# Designing an antibody Fv against a WYL domain protein

The target is a WYL domain-containing protein from Pseudomonadota: MNARRKIRLAYQDGSGSTSQRVVRPLGCFFWGQVWTLAAWCELRNDFRSFRIDRISSVNVLDAPIKNEPDKSLAQFLRKAGAPHL

The starting antibody Fv is: VH: QVQLVESGGGLIQPGGSLRLSCAASGFTFSSYGMSWVRQAPGKGLEWVSVINPFDLDDYADSVKGRFTISRDNSKNTLYLQMNSLRAEDTAVYYCARNLRFYTPGAYWGQGTLVTVSS VL: QSALTQPPSASGSPGQSVTISCTGTSSNIGGTNYVSWYQQHPGKAPKLMIYEVSKRPSGVPDRFSGSKSGNTASLTVSGLQAEDEADYYCSSFDLSLFLSVFGGGTKLTVL

Backbone model:
């Protein structure tokens, strides 16, 4: 079992603050030179994006991810794709 | 209709702290990235900080380590915490709703003045 | 020091056309179409005139046009009118920095 697992990130945000984050990884996106990780953040109970170059470590946890449509890559993409002007 | 209203500016001494607020209305706040942009008197626009809908934040080098952007989606409010203020931080501070890629869009507030002076 | 280079000033007579340049690098203007132009009158917030290189928001007259070639974006104001006298700023997303950068601004004078 456990085809997909939660991960713990050691992450430094844009302000220089460091933290540990437990997330459901959803996908990686390339932006020409920078990669971002789309994830569901367990602590924030919300979607997050992380710059991969700001992740100093990744630990795969023994905590499987259940299929929850509200916390899926598809839902992330719907939220990210809304028109903006 | 979309509205953005900045507040929290004022006169402060070097080394002090201020928190700016940007109250948003007329749109789904959580769906948009937001920027802080400043303009020193008689000078051009300078990008200060950005936060995307997924709370990925970034800062101009001149303010890194001193300023922190945040948002509270339950209050439709964007914040800029400014610490260790310097004279060169004196400016009108605008909040703006971003286009998809961290670029200020069509909707800006009218700005709040921050004066850092002894 | 601005990440994008604009001339400090430009001028034209009513009815003429003026083009303002904005030069960056392959990591910004040369590498992405997320290029915008803003007009700012004294004491006012900036107004978005052009986004995505050449698109106009609703309410911006078609005498404002944008383009880019290589690492240089251009804003052209045709049929120049007195109210076009303002400061103009370009901006671009930067793929290397993963953020937007501004030009230093151009003061457009209508003679």
């Amino acid at each position: 079992m456990n085809a997909r697992r939660k991960i713990r990130l050691a992450y430094q945000d844009g302000s220089g603050s460091t933290s540990q984050r437990v997330v459901r990884p959803l996908g990686c996106f390339f932006w020409g030179q920078v990669w971002t990780l789309a994830a569901w953040c367990e602590l924030r109970n919300d979607f997050r994006s992380f710059r991969i170059d700001r992740i100093s470590s990744v630990n795969v946890l023994d905590a499987p991810i259940k299929n929850e449509p509200d916390k899926s890559l598809a839902q992330f993409l719907r939220k990210a794709g809304a028109p903006h002007l | 209709q979309v509205q953005l209203v900045e507040s929290g500016g004022g006169l402060i001494q070097p080394g002090g702290s201020l928190r700016l607020s940007c109250a948003a209305s007329g749109f789904t706040f959580s769906s948009y990235g937001m920027s802080w942009v400043r303009q020193a008197p008689g000078k051009g626009l300078e990008w200060v900080s950005v936060i995307n809908p997924f709370d990925l934040d970034d800062y101009a080098d001149s303010v890194k380590g001193r300023f922190t952007i945040s948002r509270d989606n339950s209050k439709n409010t964007l914040y800029l915490q400014m610490n260790s203020l310097r004279a060169e931080d004196t400016a009108v501070y605008y909040c703006a709703r971003n286009l998809r890629f961290y670029t200020p869009g069509a909707y800006w507030g009218q700005g709040t003045l921050v004066t850092v002076s002894s | 020091q601005s990440a994008l280079t604009q001339p400090p000033s430009a001028s034209g007579s009513p009815g003429q056309s003026v083009t303002i340049s904005c030069t960056g690098t392959s990591s910004n203007i040369g590498g992405t179409n997320y290029v915008s132009w803003y007009q700012q009158h004294p004491g006012k917030a900036p107004k978005l005139m052009i986004y995505e290189v050449s698109k106009r928001p609703s309410g911006v007259p078609d005498r404002f046009s944008g383009s880019k070639s290589g690492n240089t974006a251009s804003l052209t104001v045709s049929g120049l009118q007195a109210e076009d006298e303002a400061d103009y700023y370009c901006s671009s997303f930067d793929l290397s920095l993963f953020l937007s950068v501004f030009g230093g601004g151009t003061k457009l004078t209508v003679l």

The site spans target strands bearing Arg48, Ser49 and Arg51, helical residues including Arg44, Arg54 and Phe76, and loops around Gly14, Trp31 and Leu85. Binder residues are always marked heavy or light and numbered sequentially along each chain; unmarked residues belong to the target.

Every structure and every effect on binding here comes from computation, with nothing measured. Each variant is built on, and compared with, the incumbent, the best design so far.

## Heavy CDR2 and its neighbours

What does heavy Asp58Glu do, given that the aspartate forms salt bridges with Arg51 and Arg54? Predicted binding is stronger, and the variant becomes the incumbent. Glutamate keeps both bridges, so its extra methylene may simply let the charges meet more comfortably.

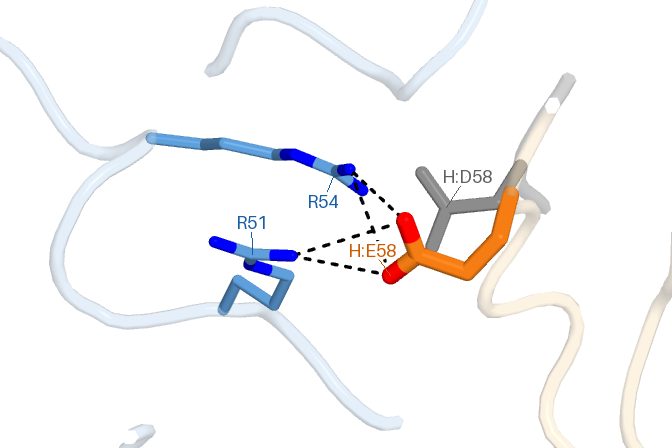
Heavy Asp58Glu beside Arg51 and Arg54, with the old side chain gray, the new one orange and target residues blue. Each close-up shows one of several predicted models, with close polar atoms joined by dashes; the description keeps to bonds found in a majority of the models.

How does heavy Asp55Phe fare with light Leu95Ile? The aspartate pairs with Arg44 and lies against Arg48, while the leucine grazes Trp31, Gln33 and Val34. Predicted affinity increases, and both edits carry forward. The phenylalanine gives up the salt bridge but stays against Arg48, and the isoleucine settles onto Gly32 and Gln33. Better packing may outweigh the lost charge pair, though neither edit can be credited alone.

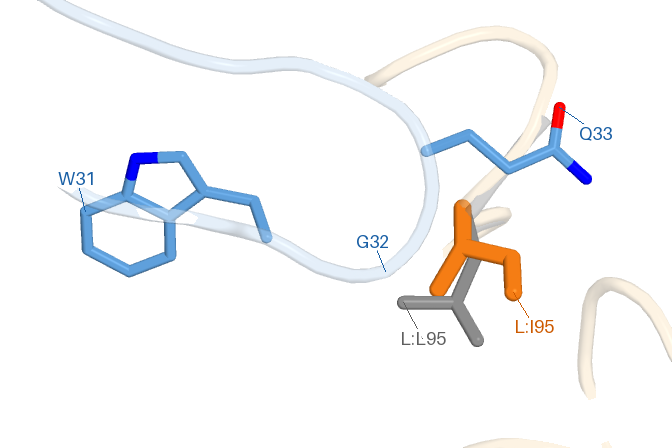
Light Leu95Ile with Trp31, Gly32 and Gln33.

What about heavy Phe54Trp with heavy Leu99Ala? The phenylalanine nestles among Phe47, Arg48, Ser49, Phe76, Lys79 and Ala80, and the leucine touches Leu85. This variant is expected to be a much weaker binder and is dropped. No reliable bound arrangement emerges. Tryptophan may overfill the pocket, alanine may leave Leu85 uncovered, or both.

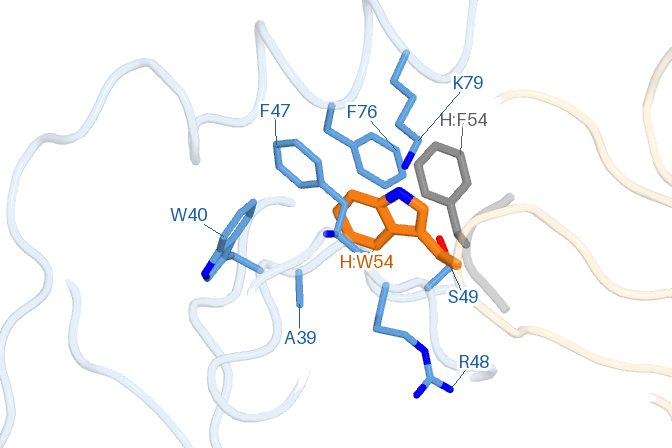
Heavy Phe54Trp laid onto the earlier design's pose, among Phe47, Arg48, Ser49, Phe76 and Lys79.

What if that pocket residue takes the edit heavy Phe54Leu, alongside heavy Ser30Pro, where the serine only brushes Lys79? Predicted binding is about the same, so the incumbent stays. The leucine loses Lys79 and Ala80 but keeps the other pocket contacts and the backbone hydrogen bond with Ser49. The proline makes no lasting contact. A smaller hydrophobic residue seems tolerable here, at least in this pairing.

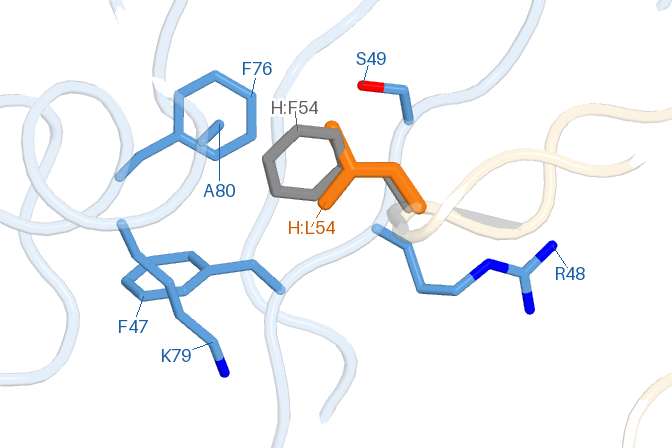
Heavy Phe54Leu with Phe47, Arg48, Ser49, Phe76, Lys79 and Ala80.

How does heavy Leu56Asp affect a position resting on Ser49 and Phe50? The edit is expected to hurt and is not kept. The aspartate hydrogen-bonds to Tyr11 and forms salt bridges with Arg48 and Arg54, but it leaves the leucine's patch and lies against Asp13. Lost nonpolar packing and the cost of burying a charge probably exceed the gains.

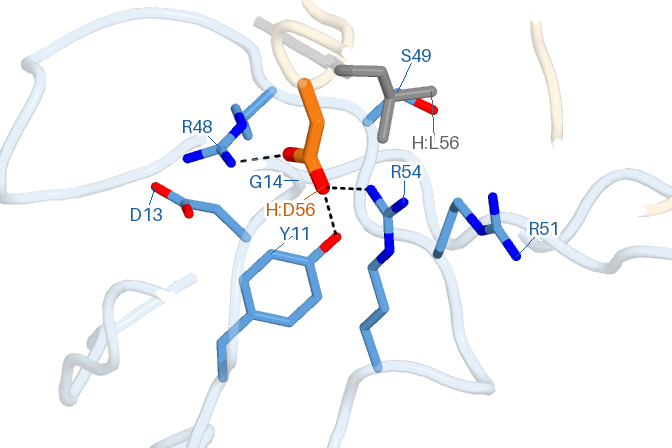
Heavy Leu56Asp near Tyr11, Asp13, Arg48, Ser49 and Arg54.

And heavy Leu56Ile with heavy Leu99Val, replacing the leucines on Ser49 and Phe50 and on Leu85, respectively? Predicted affinity is essentially unchanged, and the incumbent stands. The isoleucine retains the old contacts and adds Thr36 and Arg51, while the valine still reaches Leu85. Both sites appear to accept similar hydrophobic shapes.

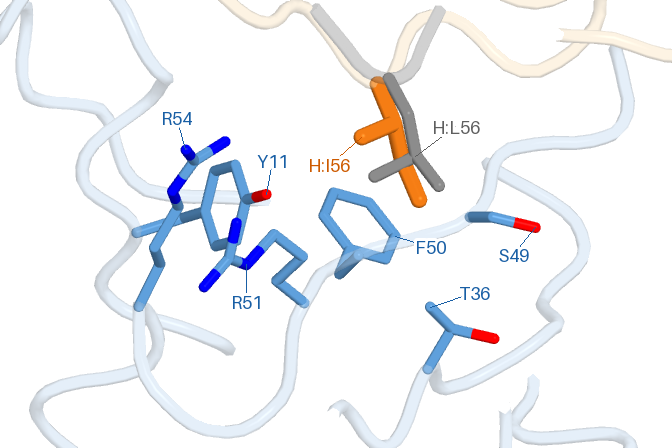
Heavy Leu56Ile near Thr36, Ser49, Phe50 and Arg51.

## The loops around Trp31 and Leu85

What follows from combining heavy Tyr32Gln with light Tyr51Ser, light Pro57Met and light Ser96His? The heavy tyrosine lies on His84 and the light one on Leu85; the proline skims Leu85, and the serine skims Gln33. The variant is predicted to bind far worse and is set aside. The histidine hydrogen-bonds to Gln33, but the other new residues make no stable contact, and the Fv shifts. Heavy Arg97 and heavy Leu99 also release Leu85, suggesting that a loosened hold on the target's tail is responsible.

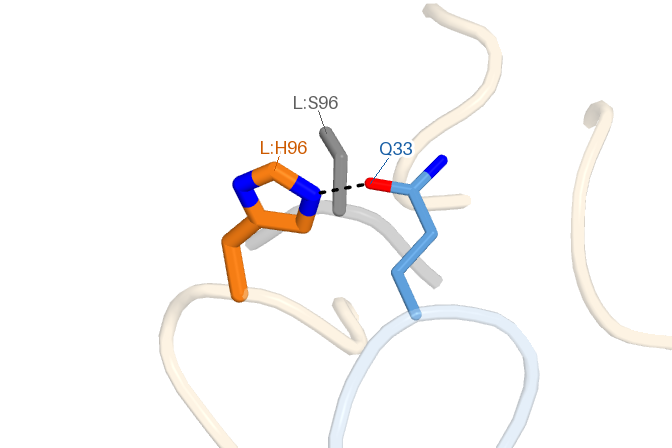
Light Ser96His beside Gln33.

What do heavy Pro53Ile and light Phe98Tyr do together? The proline hardly meets Lys79, whereas the phenylalanine contacts Trp31, Val34, Thr36 and Arg51. Predicted binding is weaker, so neither is kept. The isoleucine packs against Lys79, but the tyrosine loses Thr36 and Arg51. Its hydroxyl may fit poorly, or removing the proline may unsettle heavy CDR2.

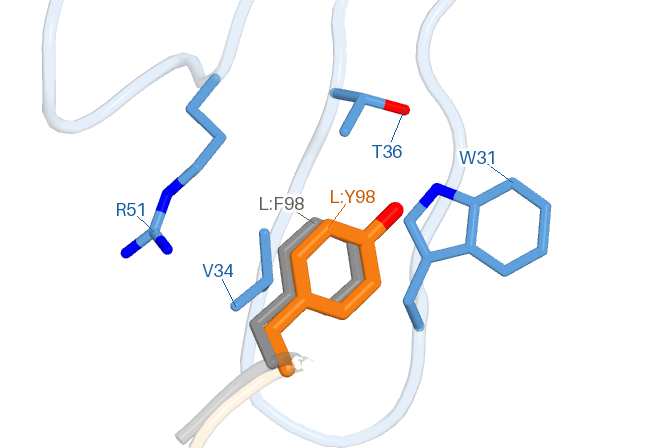
Light Phe98Tyr with Trp31, Val34, Thr36 and Arg51.

How does light Phe98Tyr fare with heavy Asp57Leu, heavy Phe101Asp and light Ser96Thr? The aspartate hydrogen-bonds to the backbone of Gly14 and Ser15, both phenylalanines touch Trp31, and the serine grazes Gln33. Predicted affinity decreases sharply, and the variant is discarded. Its placement is too uncertain to read contacts from. Lost hydrogen bonds and a new charge near Trp31 are plausible causes that cannot be separated.

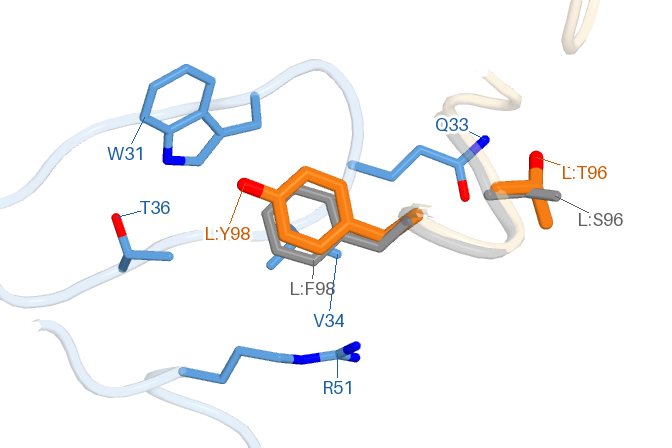
Light Phe98Tyr and light Ser96Thr laid onto the earlier design's pose, near Trp31, Gln33, Val34, Thr36 and Arg51.

What if light Phe98Tyr instead accompanies heavy Phe55Gly, light Ile95Asn and light Leu97His? Besides the ring by Trp31, these replace a phenylalanine on Arg48, an isoleucine on Gly32 and Gln33, and a leucine with no regular contact. The set is expected to hurt greatly and is dropped. The tyrosine keeps only Val34, the glycine and asparagine scarcely reach the target, and the histidine stays clear. Packing thins in several places, which likely adds up.

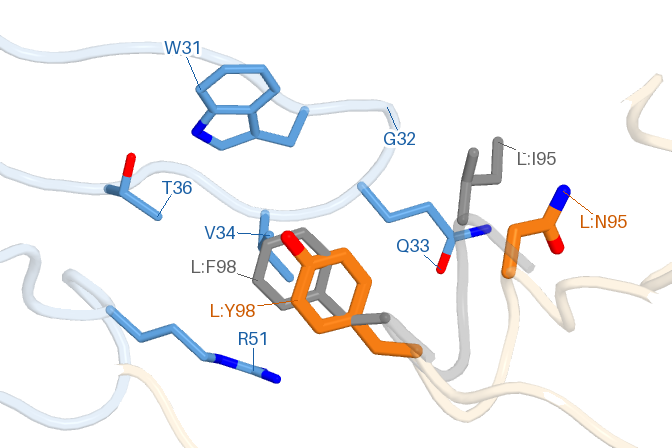
Light Phe98Tyr and light Ile95Asn near Trp31, Gly32, Gln33 and Val34.

What comes of heavy Leu99Tyr, heavy Phe101Tyr, heavy Tyr102Phe and light Leu97Lys? The first two original residues touch Leu85 and Trp31, respectively, and the others have no steady partner. The variant is predicted to bind better, and all four edits enter the incumbent. Heavy Tyr99 lies on Leu85, and heavy Phe102 takes over Trp31, while heavy Tyr101 and light Lys97 make no persistent contact. The rearranged rings may fit better, but no single edit is isolated.

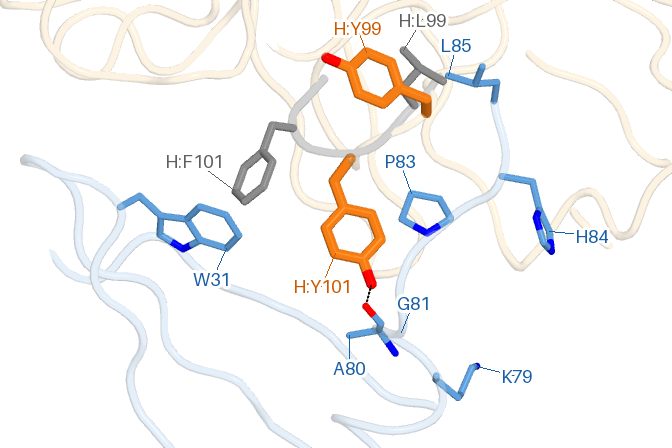
Heavy Leu99Tyr and heavy Phe101Tyr near Trp31, Pro83, His84 and Leu85.

What does light Phe98Ile do alone, where the ring spans Trp31, Val34, Thr36 and Arg51? Predicted binding is much weaker, and the phenylalanine stays. Isoleucine reaches only Trp31 and Val34, and heavy Leu56 loses its contact with Thr36. Hydrophobicity alone seems insufficient without the ring's reach and flat face.

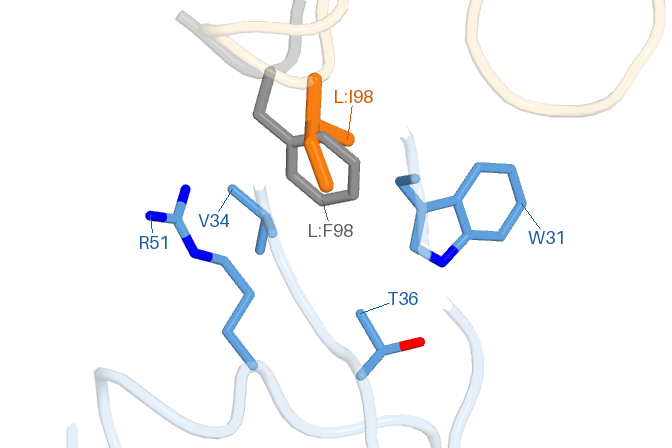
Light Phe98Ile with Trp31, Val34, Thr36 and Arg51.

## The patch at Arg44 and Arg48

How does heavy Phe55Trp change things for the ring lying on Arg48? The edit is expected to help and joins the incumbent. Tryptophan packs against both Arg44 and Arg48 and hydrogen-bonds to Asp46. The likely advantage is that indole offers arginines a broad aromatic face and has an NH donor that phenylalanine lacks.

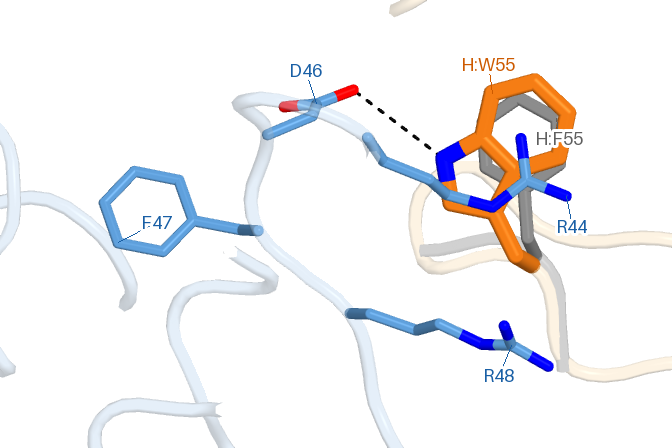
Heavy Phe55Trp with Arg44, Asp46, Phe47 and Arg48.

What happens with heavy Trp55Gly and heavy Glu58Asp, replacing that indole and the glutamate bridging Arg51 and Arg54? Predicted affinity decreases steeply, and the pair is rejected. No dependable binding mode appears. The shorter acid made both bridges in the starting design, so losing the indole is the likelier main cause, though both may contribute.

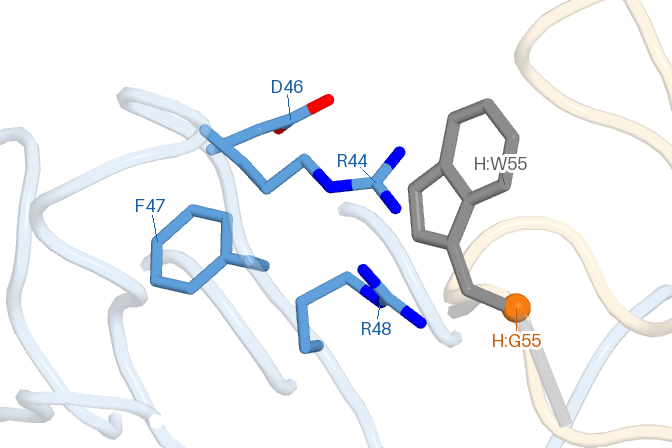
Heavy Trp55Gly with Arg44, Asp46, Phe47 and Arg48.

What about heavy Trp55Arg alone, at the same contact with Arg44, Asp46 and Arg48? This variant is expected to be a far weaker binder, so tryptophan remains. The arginine still lies along Arg48, but it loses the Asp46 hydrogen bond and brings positive charge close to Arg44. Repulsion probably compounds the loss of the ring.

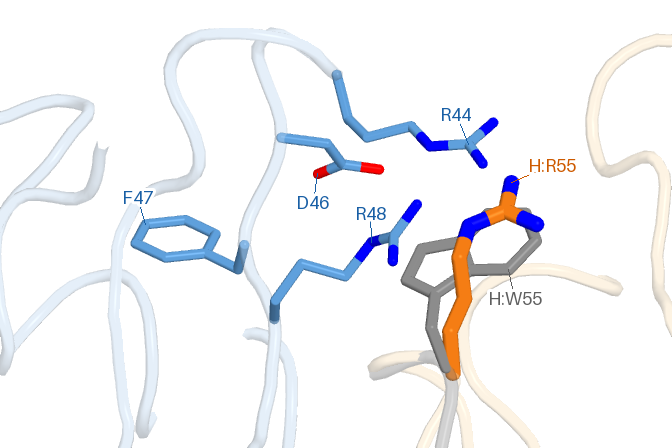
Heavy Trp55Arg with Arg44, Asp46, Phe47 and Arg48.

## Light CDR3

What is the effect of light Ile95Ser, where the isoleucine sits against Gly32? The variant is predicted to bind worse and is not adopted. Serine also touches Gly32, so the local contacts do not explain the difference. Its smaller, polar side chain may cover the loop less well.

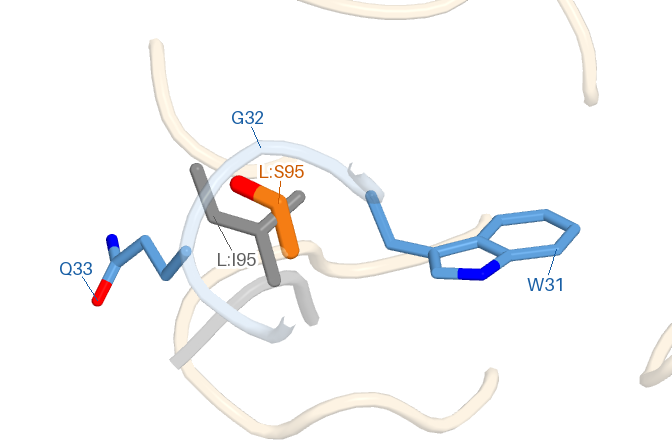
Light Ile95Ser with Trp31, Gly32 and Gln33.

How does light Phe98Glu fare in place of the ring against Trp31, Val34, Thr36 and Arg51? Predicted binding is far weaker, and the incumbent is retained. The complex has no trustworthy arrangement. Although glutamate could in principle pair with Arg51, it probably cannot replace the ring on this largely nonpolar patch.

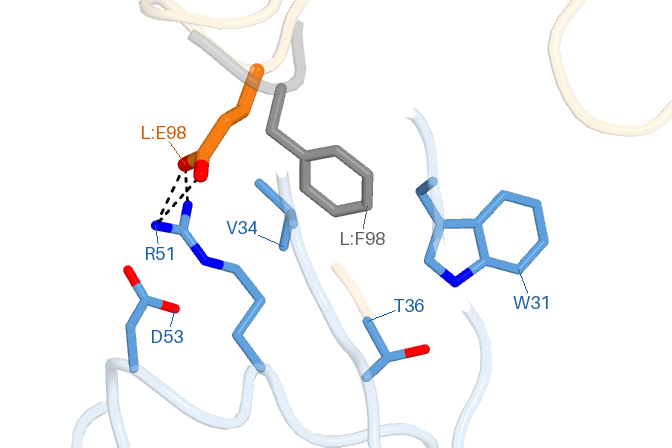
Light Phe98Glu near Trp31, Val34, Thr36, Arg51 and Asp53.

## The whole interface

The best design overall is the variant that introduced heavy Trp55: VH: QVQLVESGGGLIQPGGSLRLSCAASGFTFSSYGMSWVRQAPGKGLEWVSVINPFWLDEYADSVKGRFTISRDNSKNTLYLQMNSLRAEDTAVYYCARNYRYFTPGAYWGQGTLVTVSS VL: QSALTQPPSASGSPGQSVTISCTGTSSNIGGTNYVSWYQQHPGKAPKLMIYEVSKRPSGVPDRFSGSKSGNTASLTVSGLQAEDEADYYCSSFDISKFLSVFGGGTKLTVL

Relative to the start, it carries heavy Asp55Trp, heavy Asp58Glu, heavy Leu99Tyr, heavy Phe101Tyr, heavy Tyr102Phe, light Leu95Ile and light Leu97Lys. It is predicted to bind far better, with a confidently modelled interface.

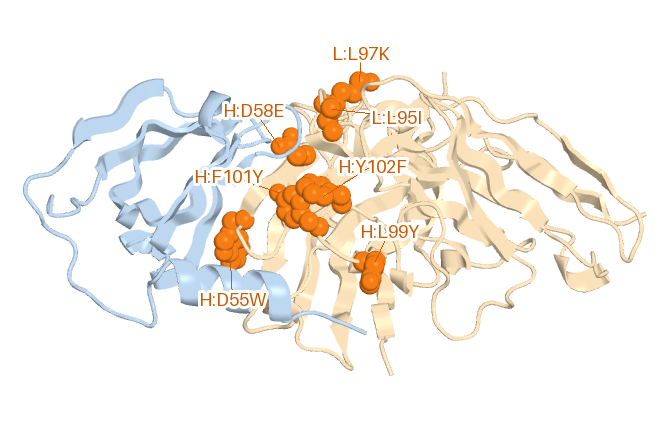
The final complex, with the target pale blue, the binder pale orange and side chains that differ from the start as orange spheres.

The predictions favor an interface built on heavy CDR2. Heavy 54 suits phenylalanine, or possibly leucine, in the pocket by Phe47 and Phe76. Heavy 55 does best with tryptophan against Arg44, Asp46 and Arg48, heavy 56 with leucine or isoleucine on Ser49 and Phe50, and heavy 58 with glutamate facing Arg51 and Arg54.

Around Trp31, they favor phenylalanine at light 98 and isoleucine over serine at light 95. Heavy Phe102 on Trp31, heavy Tyr32 and heavy Tyr99 on the target's tail, and heavy Asp57 by Gly14 complete the preferred design, though none is tested alone.

They disfavor arginine at heavy 55, aspartate at heavy 56, and isoleucine or glutamate at light 98. Tryptophan at heavy 54, glycine at heavy 55 and tyrosine at light 98 are also suspect, but appear only alongside other edits. Despite the site's many arginines, the predictions favor keeping its hydrophobic and aromatic packing over trading it for salt bridges.